The starting design was an 86-residue minibinder, modelled against a DUF5004 domain-containing protein from Cytophagales. The target sequence may represent a single domain of that protein.

Target: MNKILMVLLFCLPILVNAQKINKSDIIGTWTAIDGKITSTGLPADVKQMMTLMIDGFKESTWTFNENGTFRIKFKENLSPLMKEMKFLDNKLWKFNDSISQIRIGTKEDNYYHLVLTAKQANSGMIVYFSDTPIYLTLKKR

Starting design: MSRREEPIPPANDAVVRRQLAKRGYEVSRIRKFRRDDGEIELDLETNRSDVSPMTASVTEGGLVEPRIKDKDGEVKRLFPFLLNRR

The binder sat across a largely hydrophobic surface with acidic residues around it. Its Leu63 rested on the target's Met49 and Met50, its Phe79 on Met53, Met85, Leu114, Phe129 and Thr132, and its Leu82 on Val46 and Pro133. From the binder's first helix, Lys22 and Arg23 lay against the target's Tyr112, with Arg23 also forming a salt bridge to Asp131. Binder Arg77 paired with target Glu84, while binder Thr59 and the backbone of Gly61 hydrogen-bonded to target Asp45.

Every structure and outcome here was computed, so all statements about binding are predictions without measurements behind them.

The first trial, R77D, scored below the running best, which was then the starting design. Arg77, on the binder's sixth strand, had lain against the target's Glu84 and formed a salt bridge with it. The variant could not be placed reliably on the target. Aspartate is much shorter and would bring a negative charge toward Glu84, so lost reach and repulsion may both have contributed.

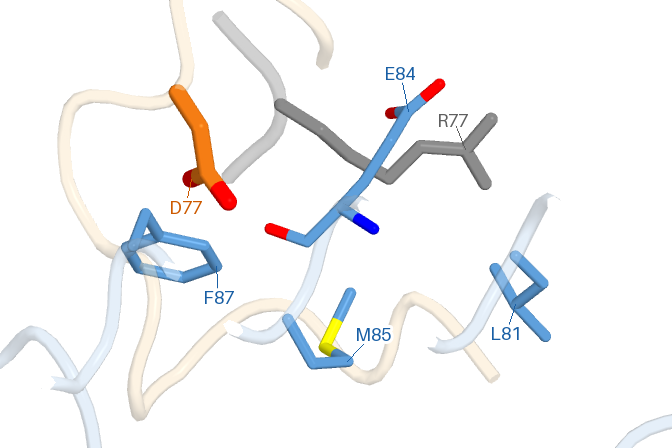
R77D laid onto the starting design's pose near target Leu81, Glu84, Met85 and Phe87, with the old side chain gray, the new one orange and target residues blue. Only one of the repeated predictions is pictured each time, with dashes for its possible hydrogen bonds; the text goes by what most predictions agree on, which may be fewer bonds.

P80A also came in below the running best. The binder's Pro80, in a loop, had only grazed the target's Asp131 and Thr132, yet with alanine the prediction gave no dependable pose. Such light contacts hardly explain the loss. Proline restricts the backbone, and it may have held the loop carrying Phe79 and Leu82 in shape.

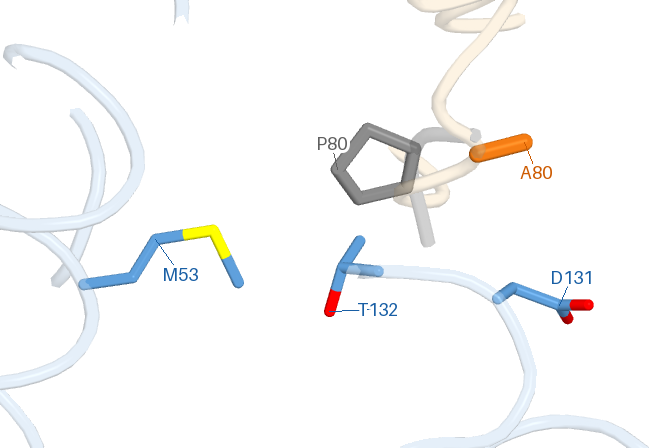
P80A laid onto the starting design's pose, with target Met53, Asp131 and Thr132.

R77K scored about level with the running best and was not kept. The binder's lysine still lay against the target's Glu84, but the salt bridge was gone. That bridge therefore seemed dispensable, and the earlier trouble with aspartate more likely came from its shortness or negative charge.

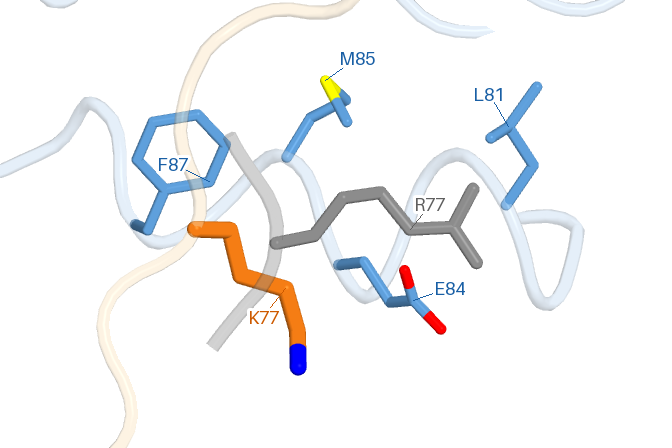
R77K beside target Leu81, Glu84, Met85 and Phe87.

With R23L, the design fell below the running best. Arg23 in the binder's first helix had done two jobs, leaning on the target's Tyr112 and pairing with Asp131. Leucine can offer a hydrophobic surface to a ring but has no charge for an aspartate, which may be why the variant's placement became uncertain.

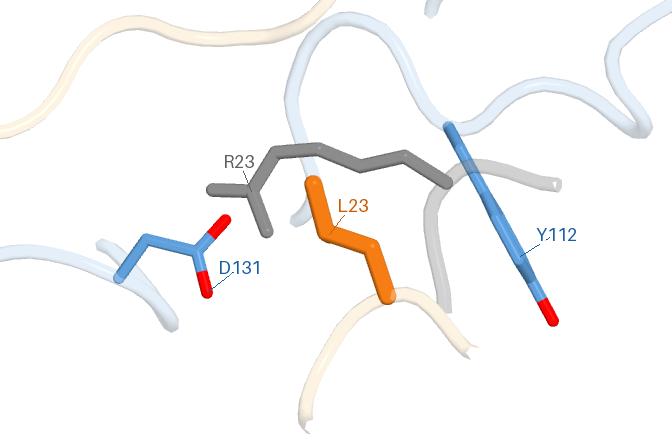
R23L with target Tyr112 and Asp131.

P80H scored below the running best. Histidine is larger and more polar than the binder's proline, which had only brushed the target's Asp131 and Thr132, and no trustworthy pose emerged. Since a small replacement and a large one had both lost ground, proline's hold on the backbone was a likelier explanation than side-chain size.

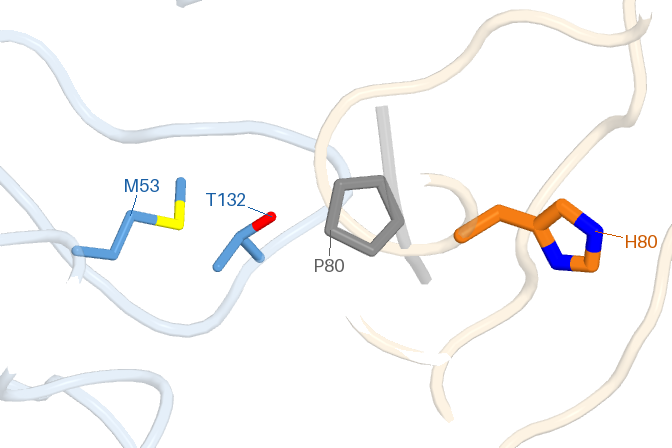
P80H near target Met53 and Thr132.

G61W landed below the running best. Gly61, in a binder loop, had hydrogen-bonded through its backbone to the target's Asp45, whereas the tryptophan variant had no well-defined position on the target. Glycine allows close approach and backbone angles that other residues find costly, so the large indole may have crowded the site or distorted the turn.

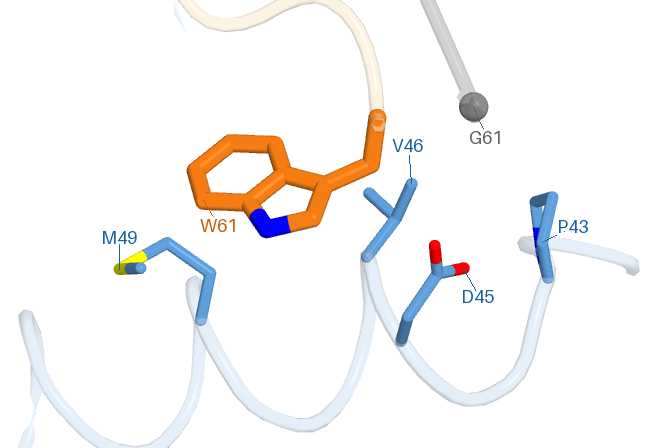
G61W with target Pro43, Asp45, Val46 and Met49.

The L82Q variant scored below the running best. The binder's Leu82, a loop residue, had nestled against the target's Val46 and Pro133, and with glutamine the model could not settle on a convincing arrangement. Neither target side chain can hydrogen-bond to an amide, so the change probably gave up hydrophobic contact for nothing in return.

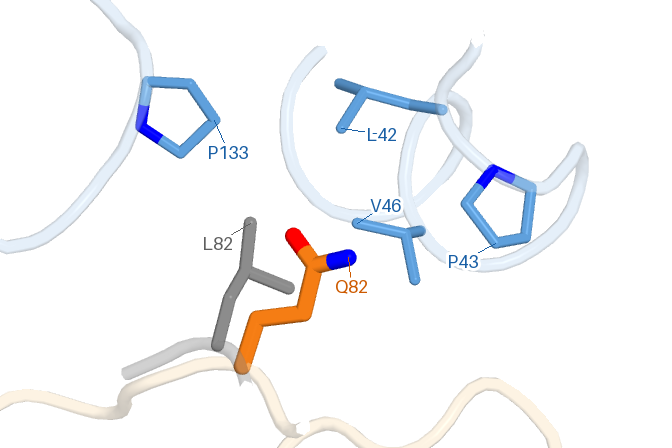
L82Q with target Leu42, Pro43, Val46 and Pro133.

F79E came out roughly even with the running best and was not carried forward. In its binder loop, Phe79 had reached the target's Met53, Met85, Leu114, Phe129 and Thr132. Glutamate lost the first three, lay against Phe129, Asp131 and Thr132, and hydrogen-bonded to the backbone from Ser130 to Thr132 and to the Ser130 and Thr132 side chains. It also came close to the like charge of Asp131.

Elsewhere, binder Lys22 gained a salt bridge to target Asp131, binder Arg48 a hydrogen bond to the backbone of target Glu108, and binder Lys76 a contact with target Phe87. These new interactions may together have offset the lost hydrophobic packing.

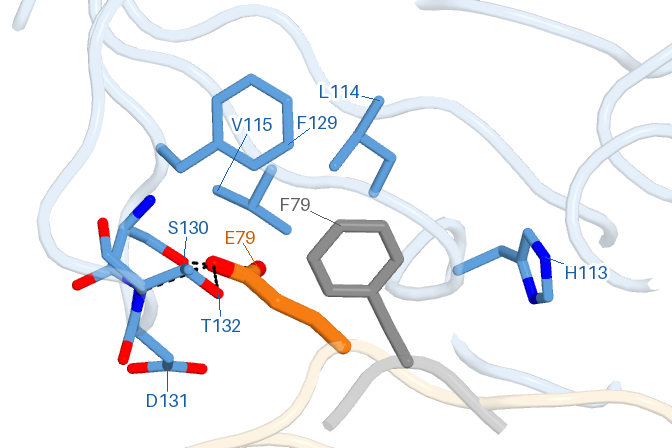
F79E among target Leu114, Phe129, Ser130, Asp131 and Thr132.

R23H scored below the running best. The binder's arginine had touched the target's Tyr112 and bridged to Asp131, but the histidine variant yielded no reliable complex. Histidine is shorter and mostly uncharged at neutral pH, so its polarity was probably a poor substitute for a long, positive side chain.

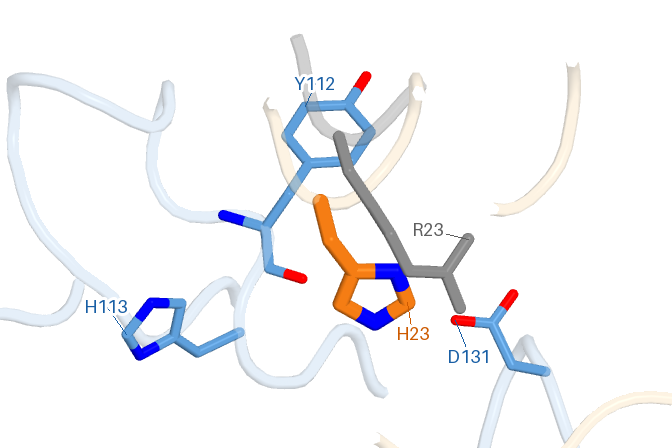
R23H beside target Tyr112, His113 and Asp131.

K22V dropped the design below the running best. Lys22, in the binder's first helix, had rested along the target's Tyr112, and with valine the pose was left in doubt. Valine's short, branched side chain may not have reached the ring, and it is also less comfortable in a helix.

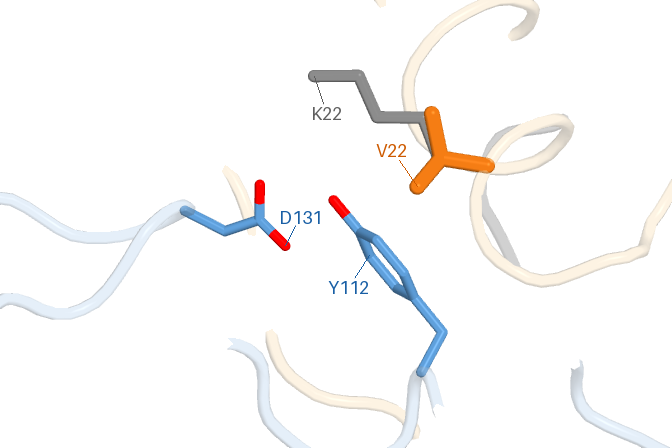
K22V laid onto the starting design's pose, with target Tyr112 and Asp131.

R48K made no real difference against the running best and was set aside. The binder's Arg48, in a loop, had only skimmed the target's Glu108, and lysine made no persistent contact with the target. That faint touch apparently contributed little.

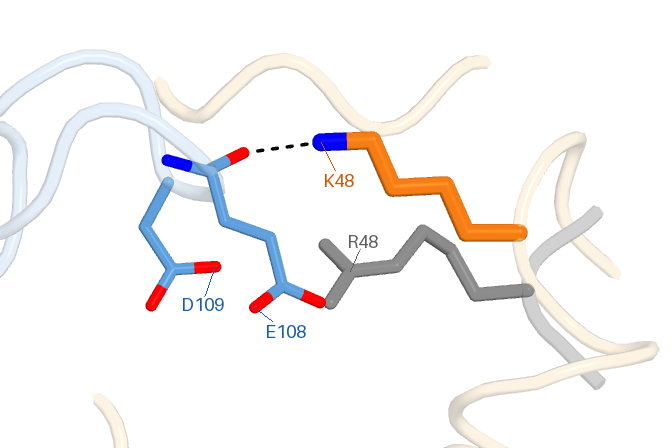
R48K near target Glu108 and Asp109.

K22R scored about the same as the running best, so lysine stayed. The binder's arginine kept the contact with the target's Tyr112 and added a hydrogen bond to it, without an evident benefit. Taken with the valine result, this suggested that position 22 suited a long, positive side chain, and that either of these two would serve.

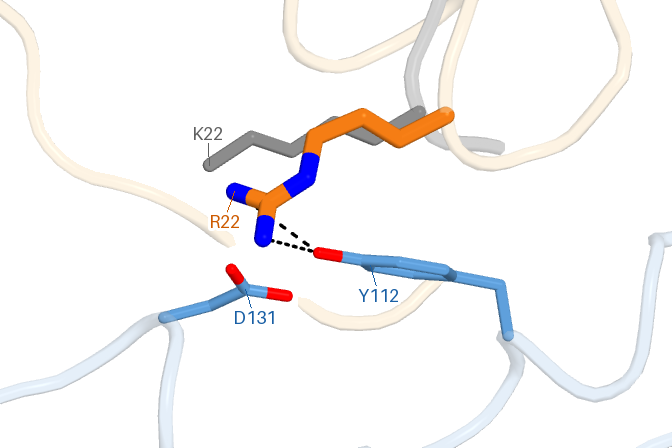
R22 of the K22R variant with target Tyr112 and Asp131.

R23Y finished below the running best. Tyrosine could in principle stack on the target's Tyr112 and hydrogen-bond to Asp131, the two partners of the binder's arginine, but the variant could not be positioned with any certainty. Aliphatic, polar and aromatic replacements had now all lost ground. None carried a full positive charge, which pointed to the salt bridge as the likely missing piece.

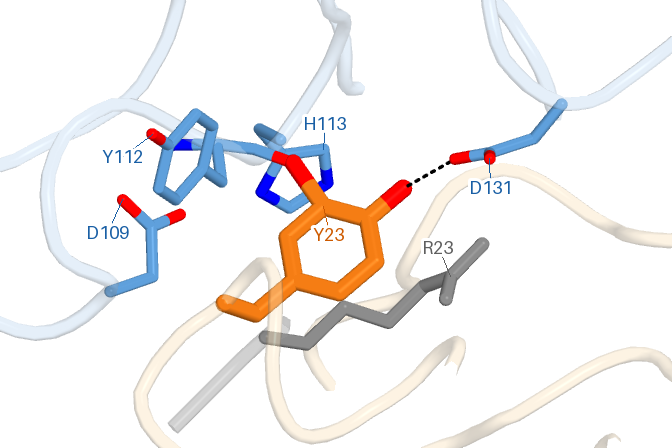
R23Y with target Asp109, Tyr112, His113 and Asp131.

L63F scored far above the running best and took its place. On the binder's fifth strand, Leu63 had touched the target's Met49 and Met50. Phenylalanine kept both and extended to the target's Met53 and Leu81. Flexible methionine side chains mould well around aromatic rings, and the larger residue probably filled a patch that leucine had only partly covered.

Binder Pro80 also gained a contact with target Met85. Binder Glu65 came near the like charge of target Glu84, a possible cost that did not prevent the gain.

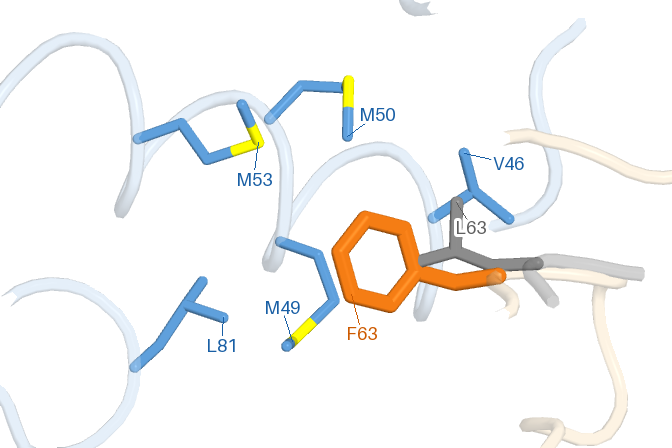
L63F among target Val46, Met49, Met50, Met53 and Leu81.

F81H scored far below the running best, which now carried L63F. The binder's Phe81, in the same loop as Pro80, had made only glancing contact with the target's Asp131, yet the histidine variant had no credible pose. The contacts did not explain so large a drop. The hydrophobic ring may have supported the loop or shielded nearby nonpolar surface in a way that histidine could not.

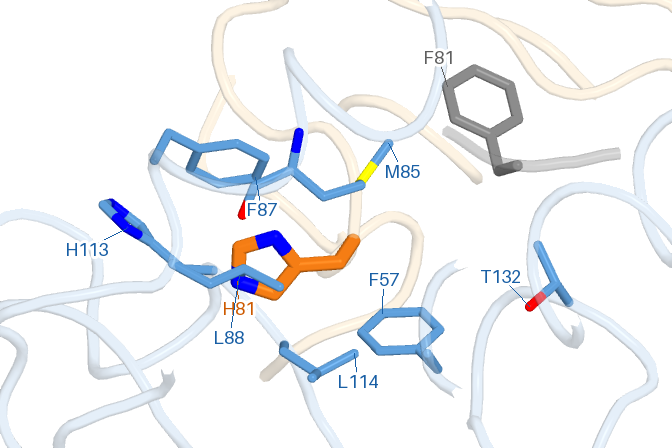
F81H laid onto the earlier design's pose, with target Phe57, Met85, Phe87, Leu88, His113, Leu114 and Thr132.

G62Y put the design far below the running best. Gly62, on the binder's fifth strand, had scarcely reached the target's Val46. Tyrosine lay against the target's Asp45 and Val46 and hydrogen-bonded to their backbone, while binder Arg85 gained a salt bridge to Asp45.

However, the hydrogen bonds to Asp45 from binder Thr59 and the backbones of Glu60 and Gly61 all disappeared, and Glu60 ended up near that aspartate's negative charge. The bulky ring seemed to have displaced the turn, costing more than its own contacts were worth.

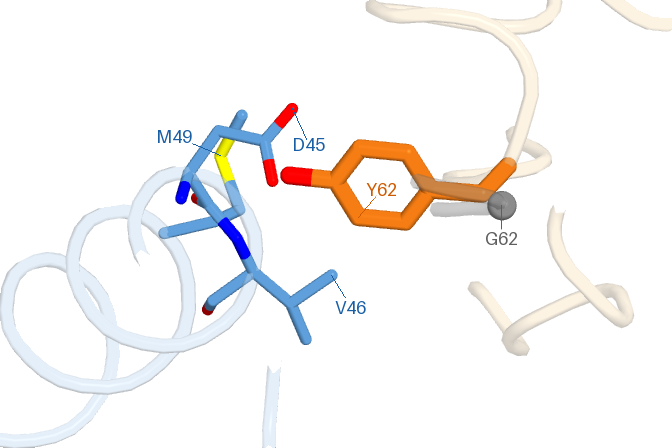
G62Y beside target Asp45, Val46 and Met49.

R77M scored above the running best and was carried forward together with L63F. The binder's arginine had engaged only the target's Glu84. Methionine gave up the salt bridge but stayed against Glu84, and it also reached the target's Leu81, Met85 and Phe87. Binder Arg85 gained a contact with target Pro43 as well.

A long, flexible, nonpolar side chain probably suited the hydrophobic surface beside Glu84. This fitted the earlier trials, in which lysine lost the bridge harmlessly and the short, acidic aspartate fared poorly, although both were tested without L63F.

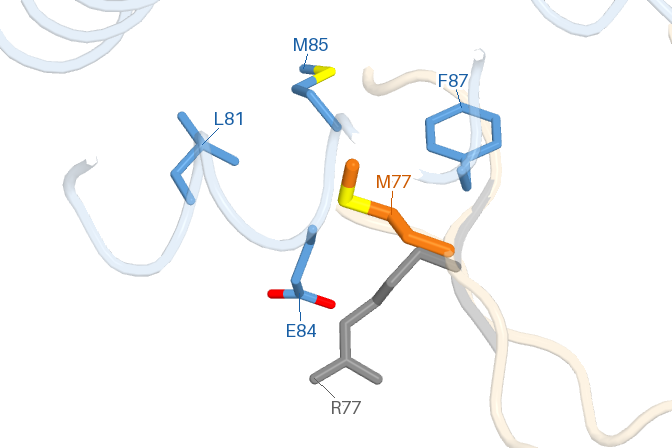
R77M with target Leu81, Glu84, Met85 and Phe87.

R85Y scored on a par with the running best and was not adopted. The binder's Arg85, in the loop at the end of the chain, had hydrogen-bonded to the backbone of the target's Gly41 and lain against Leu42 and Pro43. Tyrosine held no lasting contact with the target, so those peripheral interactions apparently added little.

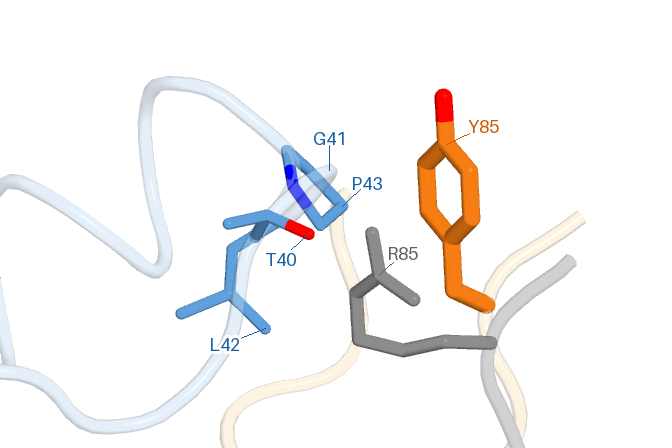
R85Y near target Thr40, Gly41, Leu42 and Pro43.

The best design overall was L63F/R77M, which scored far above the starting design and had a confidently predicted interface.

Final design: MSRREEPIPPANDAVVRRQLAKRGYEVSRIRKFRRDDGEIELDLETNRSDVSPMTASVTEGGFVEPRIKDKDGEVKMLFPFLLNRR

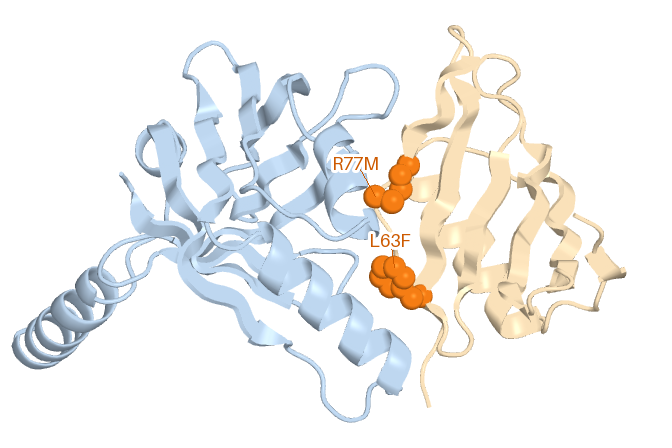
The whole final complex, with the target pale blue, the binder pale orange and the side chains changed by L63F/R77M as orange spheres.

For this target, the predictions favored fuller coverage of its methionine-rich surface. The largest gain came from an aromatic ring at binder position 63, against target Met49, Met50, Met53 and Leu81. The other came from a long nonpolar side chain at binder position 77, against target Leu81, Met85 and Phe87. Binder position 82 preferred leucine to glutamine beside target Val46 and Pro133. Binder Phe79 lay extensively against the hydrophobic surface, although glutamate did about as well in the starting design by making different contacts.

Around that patch, the predictions favored arginine at binder position 23 for target Asp131 and Tyr112, and lysine or arginine at 22 for Tyr112. They favored keeping the binder's Gly61 and Gly62, where the turn hydrogen-bonded to target Asp45, and its Pro80 and Phe81, which mattered more than their light initial contacts suggested. Binder positions 48 and 85 each tolerated the one change tried. The things to avoid, on these predictions, were bulk at the two glycines, an uncharged residue at 23, a short branched one at 22, aspartate facing target Glu84, polar replacements at 81 or 82, and loss of the proline at 80.